The target is a PrcB C-terminal domain-containing protein from Anoxybacillus, and the sequence used may be one domain of it. The binder is a nanobody, numbered sequentially along the chain shown rather than by an antibody scheme. Structures and outcomes alike were computed, not measured: each statement about binding is a prediction resting on the score of a modelled interface.

Target sequence: MKKWIVMLMSFLLSACGVSKAEKQYAYKEGDQIPYEVVTEEQLPKHMRALYEKQHKQFQTYTVQQDGVTYVVIHLGERKTGGYGVEVIDVRYEKGKAIVSYKERKPAPDAMVTQALTYPKVAIKIKTSVPIEIKKK

Starting design: QVQLQESGGGLVQAGGSLRLSCAASGSTSGILLMGWYRQAPGKEREFVAAILRDGEPVYADSVKGRFTISRDNAKNTVYLQMNSLKPEDTAVYYCAVIQNNGITLNYWGQGTQVTVSS

Predicted starting complex, target first:
């Protein structure tokens, strides 16, 4: 008997299509936010155009649309191969998604290519909160 | 903050042309890309065209060959020349930017209506 009333209220909320599109997971302070590493082919076309450039300096940028945020990190130019960049965590803190990343450096004795490289990474996060990017 | 002001929308017959403008002001250092999105009634906002800082244009497939994006580097202004307009180009057109920073706010203009009649 009481369980049927709860089901009816759920259906009324679902009848509002706009409400359905605007429902978002509410994060608490310190919550981990799921993210997906994406390839350049998975980026929006205009973001891909930026992503494919060789940037000499550190750059970050984001595109936020319809509850999805793409985040790109370019480390800038490195003298050799063996460098990389990895997103290690995304957490909700103080109303923001904090995207933490680290640089991978080659071991001192590693055999690496002697060519300039431009390490970069892209992720997507199903959130509309502002993004902050931090190095660890 | 970046402020974006669109202009140039209006009503035009199919096959006609319009030119949109978007002026950026405020904290414009670090803009990597300026461009246009559009949203038709009942549809999601979609990418139209953008121009990178180095002048490279990018177009959605649906507008390639008909639309031309350009910029005035002295005024932080981009233009969208829209030729051979079709009824399916009817939408609100929004200016947008991608900026080099670690915190994103929605950098969209107010939008300008483009209506293409048959």
């Amino acid at each position: 008997m009481k369980k049927w009333i709860v089901m009816l209220m759920s259906f009324l909320l679902s009848a509002c299509g706009v409400s359905k599109a605007e429902k978002q997971y509410a994060y608490k302070e310190g919550d981990q936010i799921p993210y997906e590493v994406v390839t350049e082919e998975q980026l929006p076309k205009h973001m891909r155009a930026l992503y494919e450039k060789q940037h000499k300096q550190f750059q970050t940028y984001t595109v936020q649309q319809d509850g999805v945020t793409y985040v790109v990190i370019h480390l800038g130019e490195r003298k050799t191969g063996g460098y990389g960049v990895e997103v290690i965590d995304v957490r909700y803190e103080k109303g923001k998604a904090i995207v933490s990343y680290k640089e991978r450096k080659p071991a001192p004795d590693a055999m690496v290519t002697q060519a300039l490289t431009y390490p970069k990474v892209a992720i997507k996060i199903k959130t509309s909160v502002p993004i902050e990017i931090k190095k660890k | 903050q970046v402020q974006l002001q669109e202009s140039g929308g209006g009503l035009v017959q199919a096959g006609g042309s319009l030119r949109l403008s978007c002026a950026a002001s405020g904290s414009t250092s670090g803009i990597l890309l300026m461009g246009w999105y559009r949203q038709a009634p009942g549809k999601e906002r979609e990418f139209v065209a953008a121009i990178l800082r180095d002048g490279e244009p990018v177009y959605a497939d649906s507008v390639k060959g008909r639309f031309t994006i350009s910029r005035d580097n002295a005024k932080n202004t981009v233009y969208l020349q829209m030729n051979s307009l079709k009824p399916e180009d009817t939408a609100v057109y929004y200016c947008a930017v991608i900026q080099n920073n670690g915190i994103t706010l929605n950098y969209w203009g107010q939008g300008t209506q483009v209506t293409v009649s048959s």

In the model, the starting design sat across a helix and neighboring strands of the target. From CDR1, binder Leu32 packed against target Leu50, Gln59 and Tyr61, while binder Leu33 packed against target His46 and Leu50. From CDR2, binder Asp54 and Glu56 formed salt bridges with target Lys53, binder Leu52 packed beside the same lysine, Ala49 and Leu50, and binder Val58 lay on target Lys45 and His46. Binder Asp61, in the framework, paired with target Lys45. CDR3 ran beside a target strand: binder Ile98 packed on Leu50, Tyr61 and Val63, and binder Asn100 and Asn101 hydrogen-bonded to Thr60. This design was the first parent; an edit was carried forward only when its variant was predicted to improve on the parent.

## Variant 1: N101V

The edit N101V, in CDR3, came out behind the parent in the prediction. Binder Asn101 had met target Thr60 through its backbone, in a mutual backbone pairing and a further hydrogen bond from the binder's backbone. Val101 kept the second of these but lost the pairing. Replacing a polar side chain with a greasy one may have suited this strand-side position poorly. The parent was unchanged.

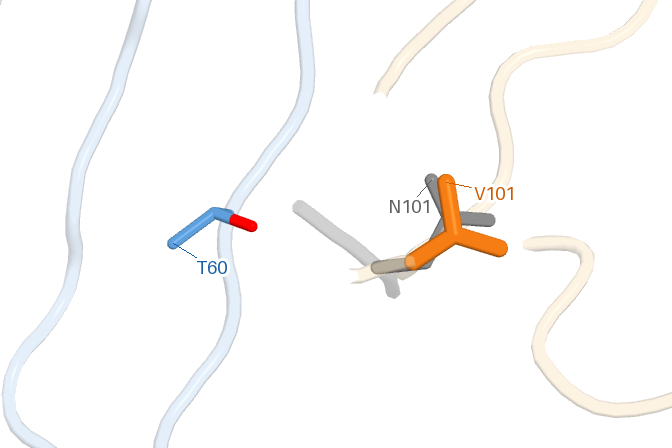
Close-up of N101V beside target Thr60, with the old side chain in gray, the new one in orange and the target in blue. These views use one predicted model apiece and draw its polar contacts as dashes; the text goes by what most predictions agree on, which may be fewer bonds.

## Variant 2: N106I

N106I, near the end of CDR3, was computed to be strongly unfavorable. Binder Asn106 had made only slight contact with target Gln64, and with isoleucine in its place the model no longer settled on a trustworthy arrangement of the two proteins. The loss of a polar amide next to a polar glutamine is a possible reason, but so slight a contact does not account for so large a fall. The parent stayed in place.

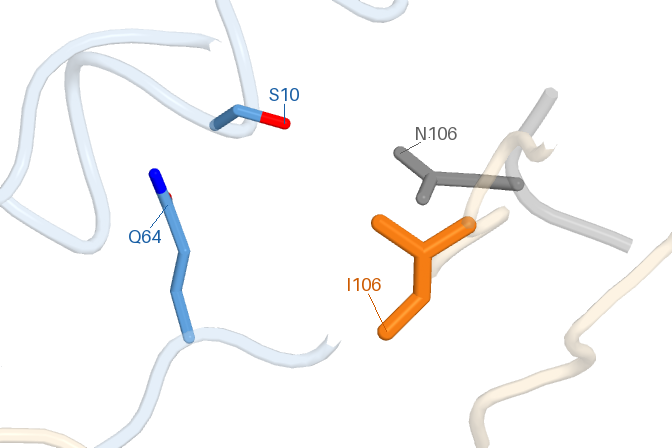
Close-up of N106I, with target Ser10 and Gln64 drawn.

## Variant 3: L105S

With L105S, also in CDR3, predicted affinity rose, and this variant became the new parent. Binder Leu105 had no lasting contact with the target. Ser105 hydrogen-bonded to target Thr62 through its own backbone, and its side chain bonded to the backbone of that same threonine. Nearby, binder Thr104 now packed against target Gln64. A small polar side chain probably suits the exposed polar groups of this strand better than a bulky greasy one that had nothing to pack against.

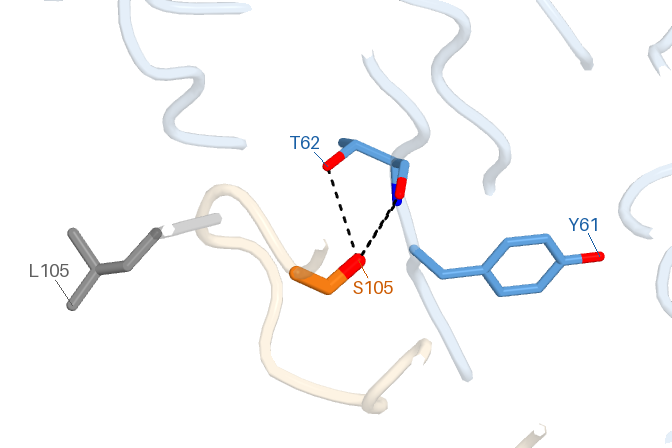
Close-up of L105S, with the old binder laid onto the new pose and target Tyr61 and Thr62 drawn.

## Variant 4: I103Y

I103Y left computed binding about where it was. In the parent, binder Ile103 lay loosely near target Thr62 and Ile131; Tyr103 packed instead on target Glu132. Contacts also appeared in the framework, where binder Tyr37 packed on target Gln65 and the backbone of binder Arg45 hydrogen-bonded to that glutamine. These additions brought no predicted gain, and the contacts do not show what offset them. The edit was not kept.

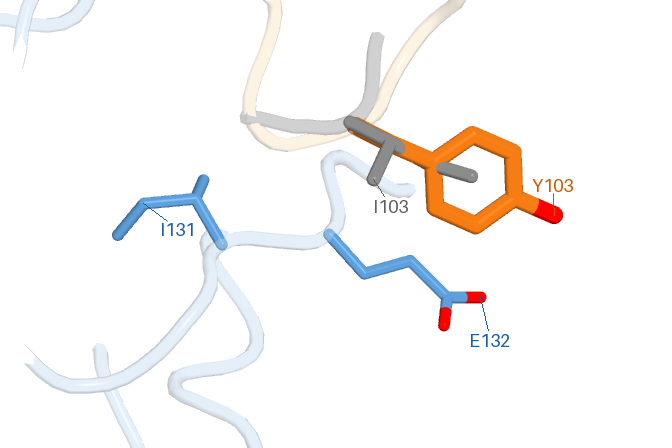
Close-up of I103Y, with target Ile131 and Glu132 drawn.

## Variant 5: T104I

The next edit, T104I, was predicted to weaken binding severely. Binder Thr104 had packed on target Gln64, paired backbone to backbone with target Ile131, and used its side chain to hydrogen-bond to the backbone of Ile131. With Ile104, no reliable binding arrangement emerged from the model. Isoleucine is similarly branched but has no hydroxyl, so it cannot make the side-chain hydrogen bond, which may be part of the reason. The parent still carried Thr104.

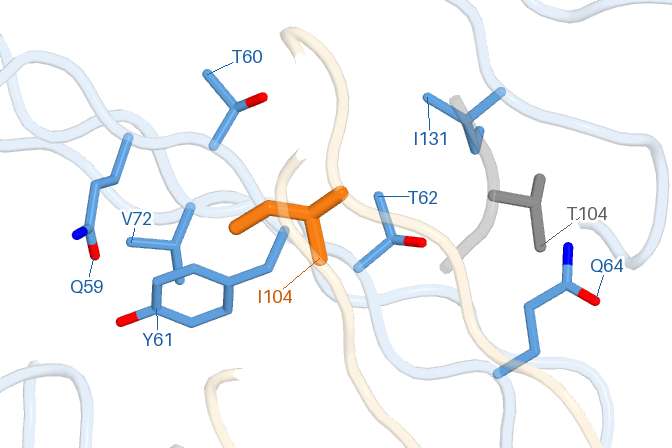
Close-up of T104I, with the variant laid onto the earlier design's pose and target residues including Thr62, Gln64 and Ile131 drawn.

## Variant 6: S105Y

S105Y, a second edit at position 105, finished level with the parent in the prediction. Binder Ser105 had bonded to target Thr62 through both backbone and side chain; Tyr105 held no stable contact. Losses spread to its neighbors: binder Gly102 gave up its backbone pairing with target Ile133, and binder Thr104 lost both its packing on Gln64 and its backbone pairing with Ile131. On contacts alone a fall would have been expected, and nothing listed explains why none was computed. Ser105 remained in the parent.

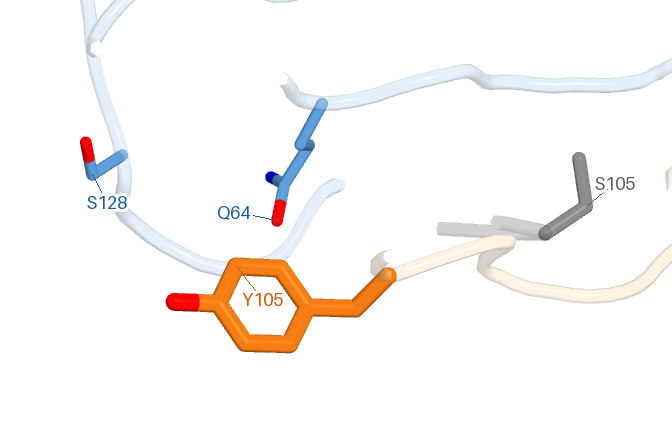
Close-up of S105Y, with the old binder laid onto the new pose and target Gln64 and Ser128 drawn.

## Variant 7: Y59F

Moving to CDR2, Y59F made no real difference to computed binding. Binder Tyr59 touched the target through its backbone, which hydrogen-bonded to target Lys45, and Phe59 kept that bond. The hydroxyl removed by the edit had no modelled contact with the target, which fits the flat result. Two backbone pairings in CDR3, from binder Gly102 to target Ile133 and from binder Thr104 to target Ile131, were absent from this model, without a matching predicted loss. The parent kept Tyr59.

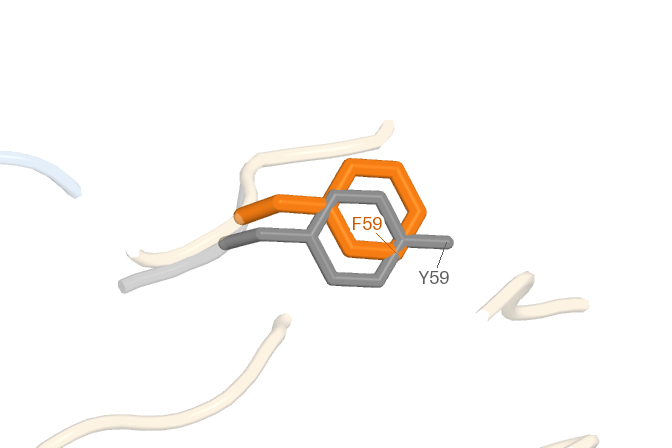
Close-up of Y59F, where no target residue is close enough to be drawn.

## Variant 8: G102L

G102L, in CDR3, came out ahead in the prediction and was carried forward as the parent. Binder Gly102 had used only its backbone, bonding to target Thr60 and pairing with target Ile133. Leu102 gave up the bond to Thr60 but kept the pairing, and its new side chain packed on target Phe58 and Ile133. Elsewhere, binder Tyr37 packed on target His46 and binder Ile103 on target Glu132. The likely benefit is greasy contact with two hydrophobic target residues, which glycine, having no side chain, could not supply.

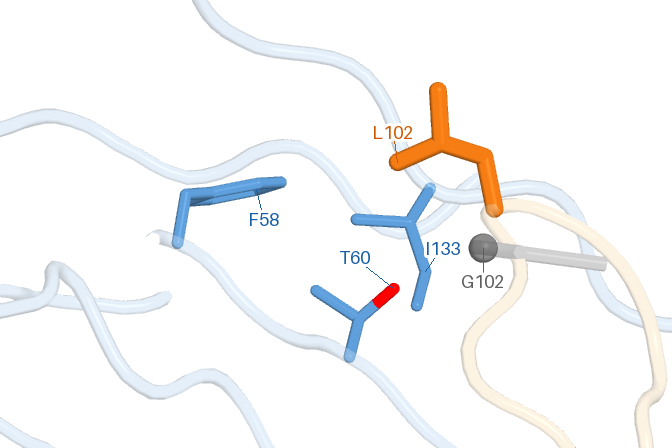
Close-up of G102L, with target Phe58, Thr60 and Ile133 drawn.

## Variant 9: N106L

Position 106 was edited again, this time as N106L, and predicted affinity fell. In the current parent, binder Asn106 packed on target Val63 while its side chain hydrogen-bonded to the backbone of target Gln64. Leu106 preserved the packing but not the hydrogen bond. The missing polar contact is the plainest explanation, since leucine's side chain cannot form one. The parent retained Asn106.

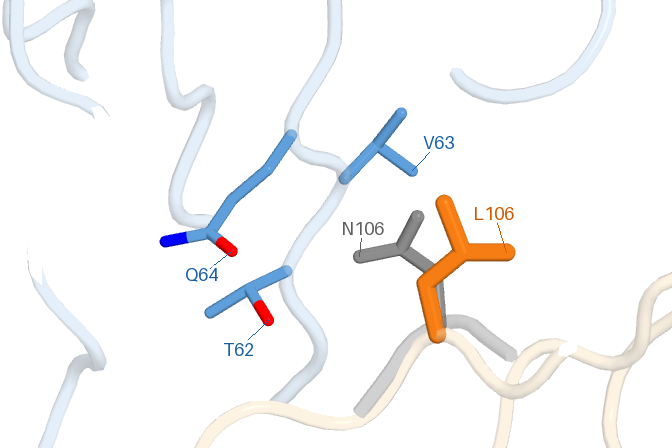
Close-up of N106L, with target Thr62, Val63 and Gln64 drawn.

## Variant 10: L32F

L32F, in CDR1, was computed to be far less favorable than the parent. Binder Leu32 had packed against target Leu50 and Tyr61, a greasy contact between the target's helix and strand. Once phenylalanine replaced it, the model offered no dependable pose. Both side chains are hydrophobic, so the larger, rigid aromatic ring may simply have fitted this spot badly. Leu32 was retained.

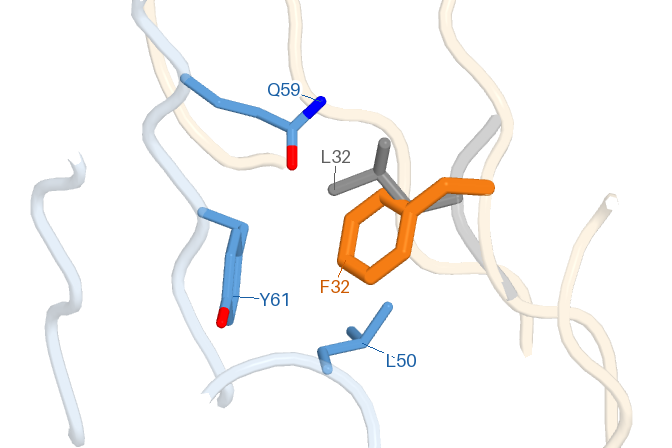
Close-up of L32F, with the variant laid onto the earlier design's pose and target Leu50, Gln59 and Tyr61 drawn.

## Variant 11: N101S

The edit N101S returned to CDR3 and was predicted to strengthen binding; it entered the parent. The contacts at this position were the same before and after: binder residue 101 paired backbone to backbone with target Thr60 and made a further backbone hydrogen bond to it. They therefore do not explain the gain. Serine is smaller than asparagine yet still polar, and that may suit a position whose backbone does the work.

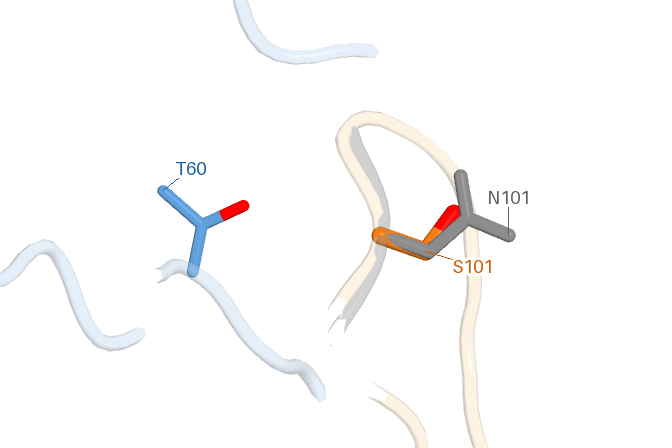
Close-up of N101S beside target Thr60.

## Variant 12: Y59S

Y59S, a much more drastic change in CDR2 than removing a hydroxyl, again left the prediction essentially unchanged. The backbone of binder Tyr59 hydrogen-bonded to target Lys45, and that of Ser59 did the same. A contact made by the backbone can survive a large change of side chain, which probably accounts for the tolerance seen here. The edit was not adopted.

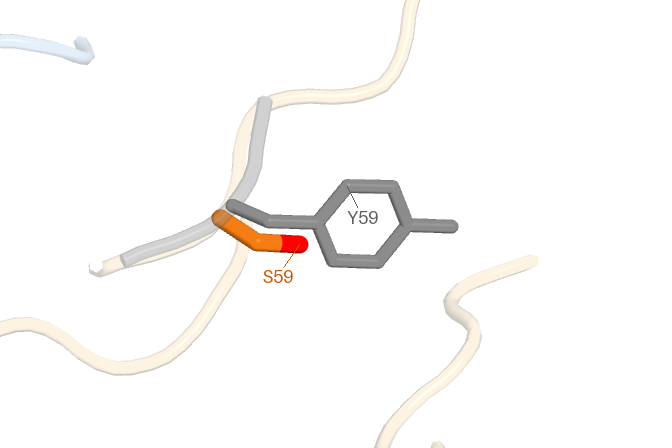
Close-up of Y59S, where no target residue is close enough to be drawn.

## Variant 13: T104I

T104I was tried once more, now on a parent carrying Ser101, Leu102 and Ser105, and it was predicted to bind less well. This time the model did give a pose. Ile104 kept the backbone pairing with target Ile131 but lost the packing on target Gln64 and the side-chain hydrogen bond to the backbone of Ile131. Contacts from binder Tyr37 and Arg45 to target Gln65 also went, as did one backbone bond from binder Ser101 to target Thr60. The absent hydroxyl again offers a reasonable explanation. Thr104 stayed.

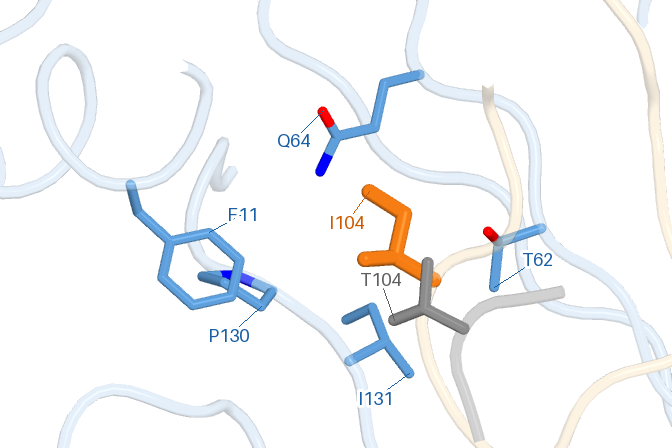
Close-up of T104I, with target residues including Thr62, Gln64 and Ile131 drawn.

## Variant 14: E56D

In CDR2, E56D matched the parent in the prediction. Binder Glu56 formed a salt bridge with target Lys53, and Asp56, one carbon shorter but equally negative, formed it too. Preserving the charge probably preserved the contact. The parent kept Glu56.

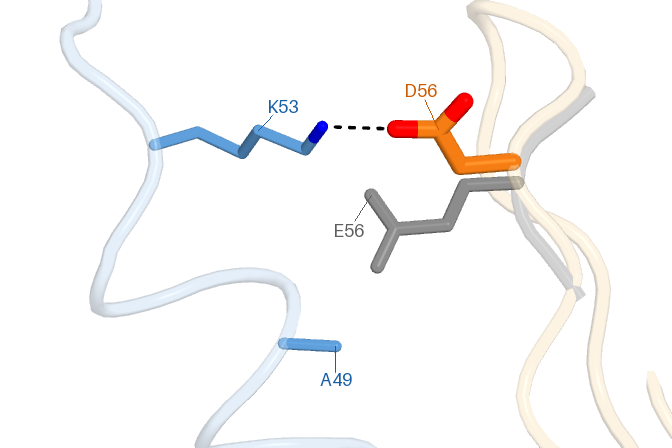
Close-up of E56D, with target Ala49 and Lys53 drawn.

## Variant 15: V58E

V58E, also in CDR2, lowered computed binding. Binder Val58 had packed on target Lys45, whereas Glu58 found no lasting contact, not even a salt bridge with that lysine. The backbone bond from binder Tyr59 to Lys45 disappeared, along with the contacts of binder Tyr37 and Arg45 with target Gln65. An added negative charge seems not to have repaid the lost packing. The parent kept Val58.

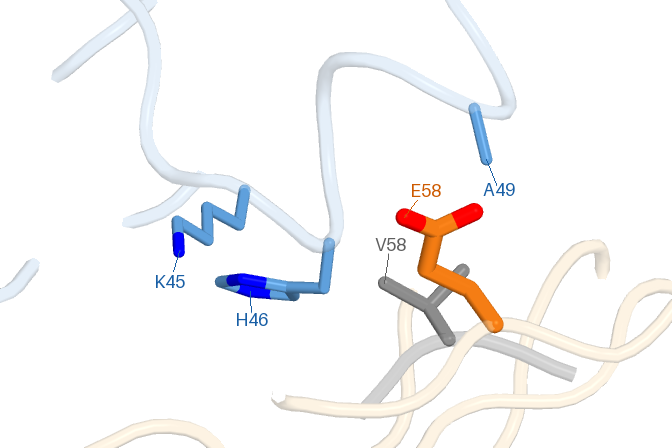
Close-up of V58E, with target Lys45, His46 and Ala49 drawn.

## Final design

The best design overall was the parent carrying L105S/G102L/N101S, predicted to bind far better than the starting design.

Final design: QVQLQESGGGLVQAGGSLRLSCAASGSTSGILLMGWYRQAPGKEREFVAAILRDGEPVYADSVKGRFTISRDNAKNTVYLQMNSLKPEDTAVYYCAVIQNSLITSNYWGQGTQVTVSS

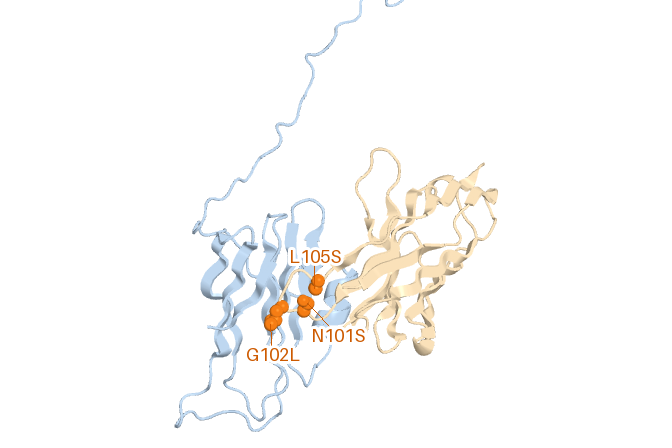
The whole final complex, with the target in pale blue, the binder in pale orange and the side chains that differ from the start as orange spheres.

## What this target wants from a binder

The predictions favor a CDR3 that lies along the target's strands and bonds to their backbone. Position 101 should be small and polar: serine was preferred to asparagine, and valine was disfavored. Position 102 gains from a greasy side chain that reaches target Phe58 and Ile133. Threonine at 104 and asparagine at 106 are best kept, because each bonds through its side chain to the target's backbone, and greasy replacements were predicted to do worse at both. Serine at 105 improved on leucine, though tyrosine scored level with serine, so the need there is less strict.

Around the target's helix, position 32 calls for leucine rather than the larger phenylalanine. Position 56 needs a negative charge facing target Lys53, and either acid serves. Position 58 favors greasy valine over glutamate, even beside a lysine. Position 59 tolerates varied side chains, since its contact comes from the backbone. Contacts remain an imperfect guide: some were gained or lost with no predicted effect, and N101S was predicted to help without changing its own.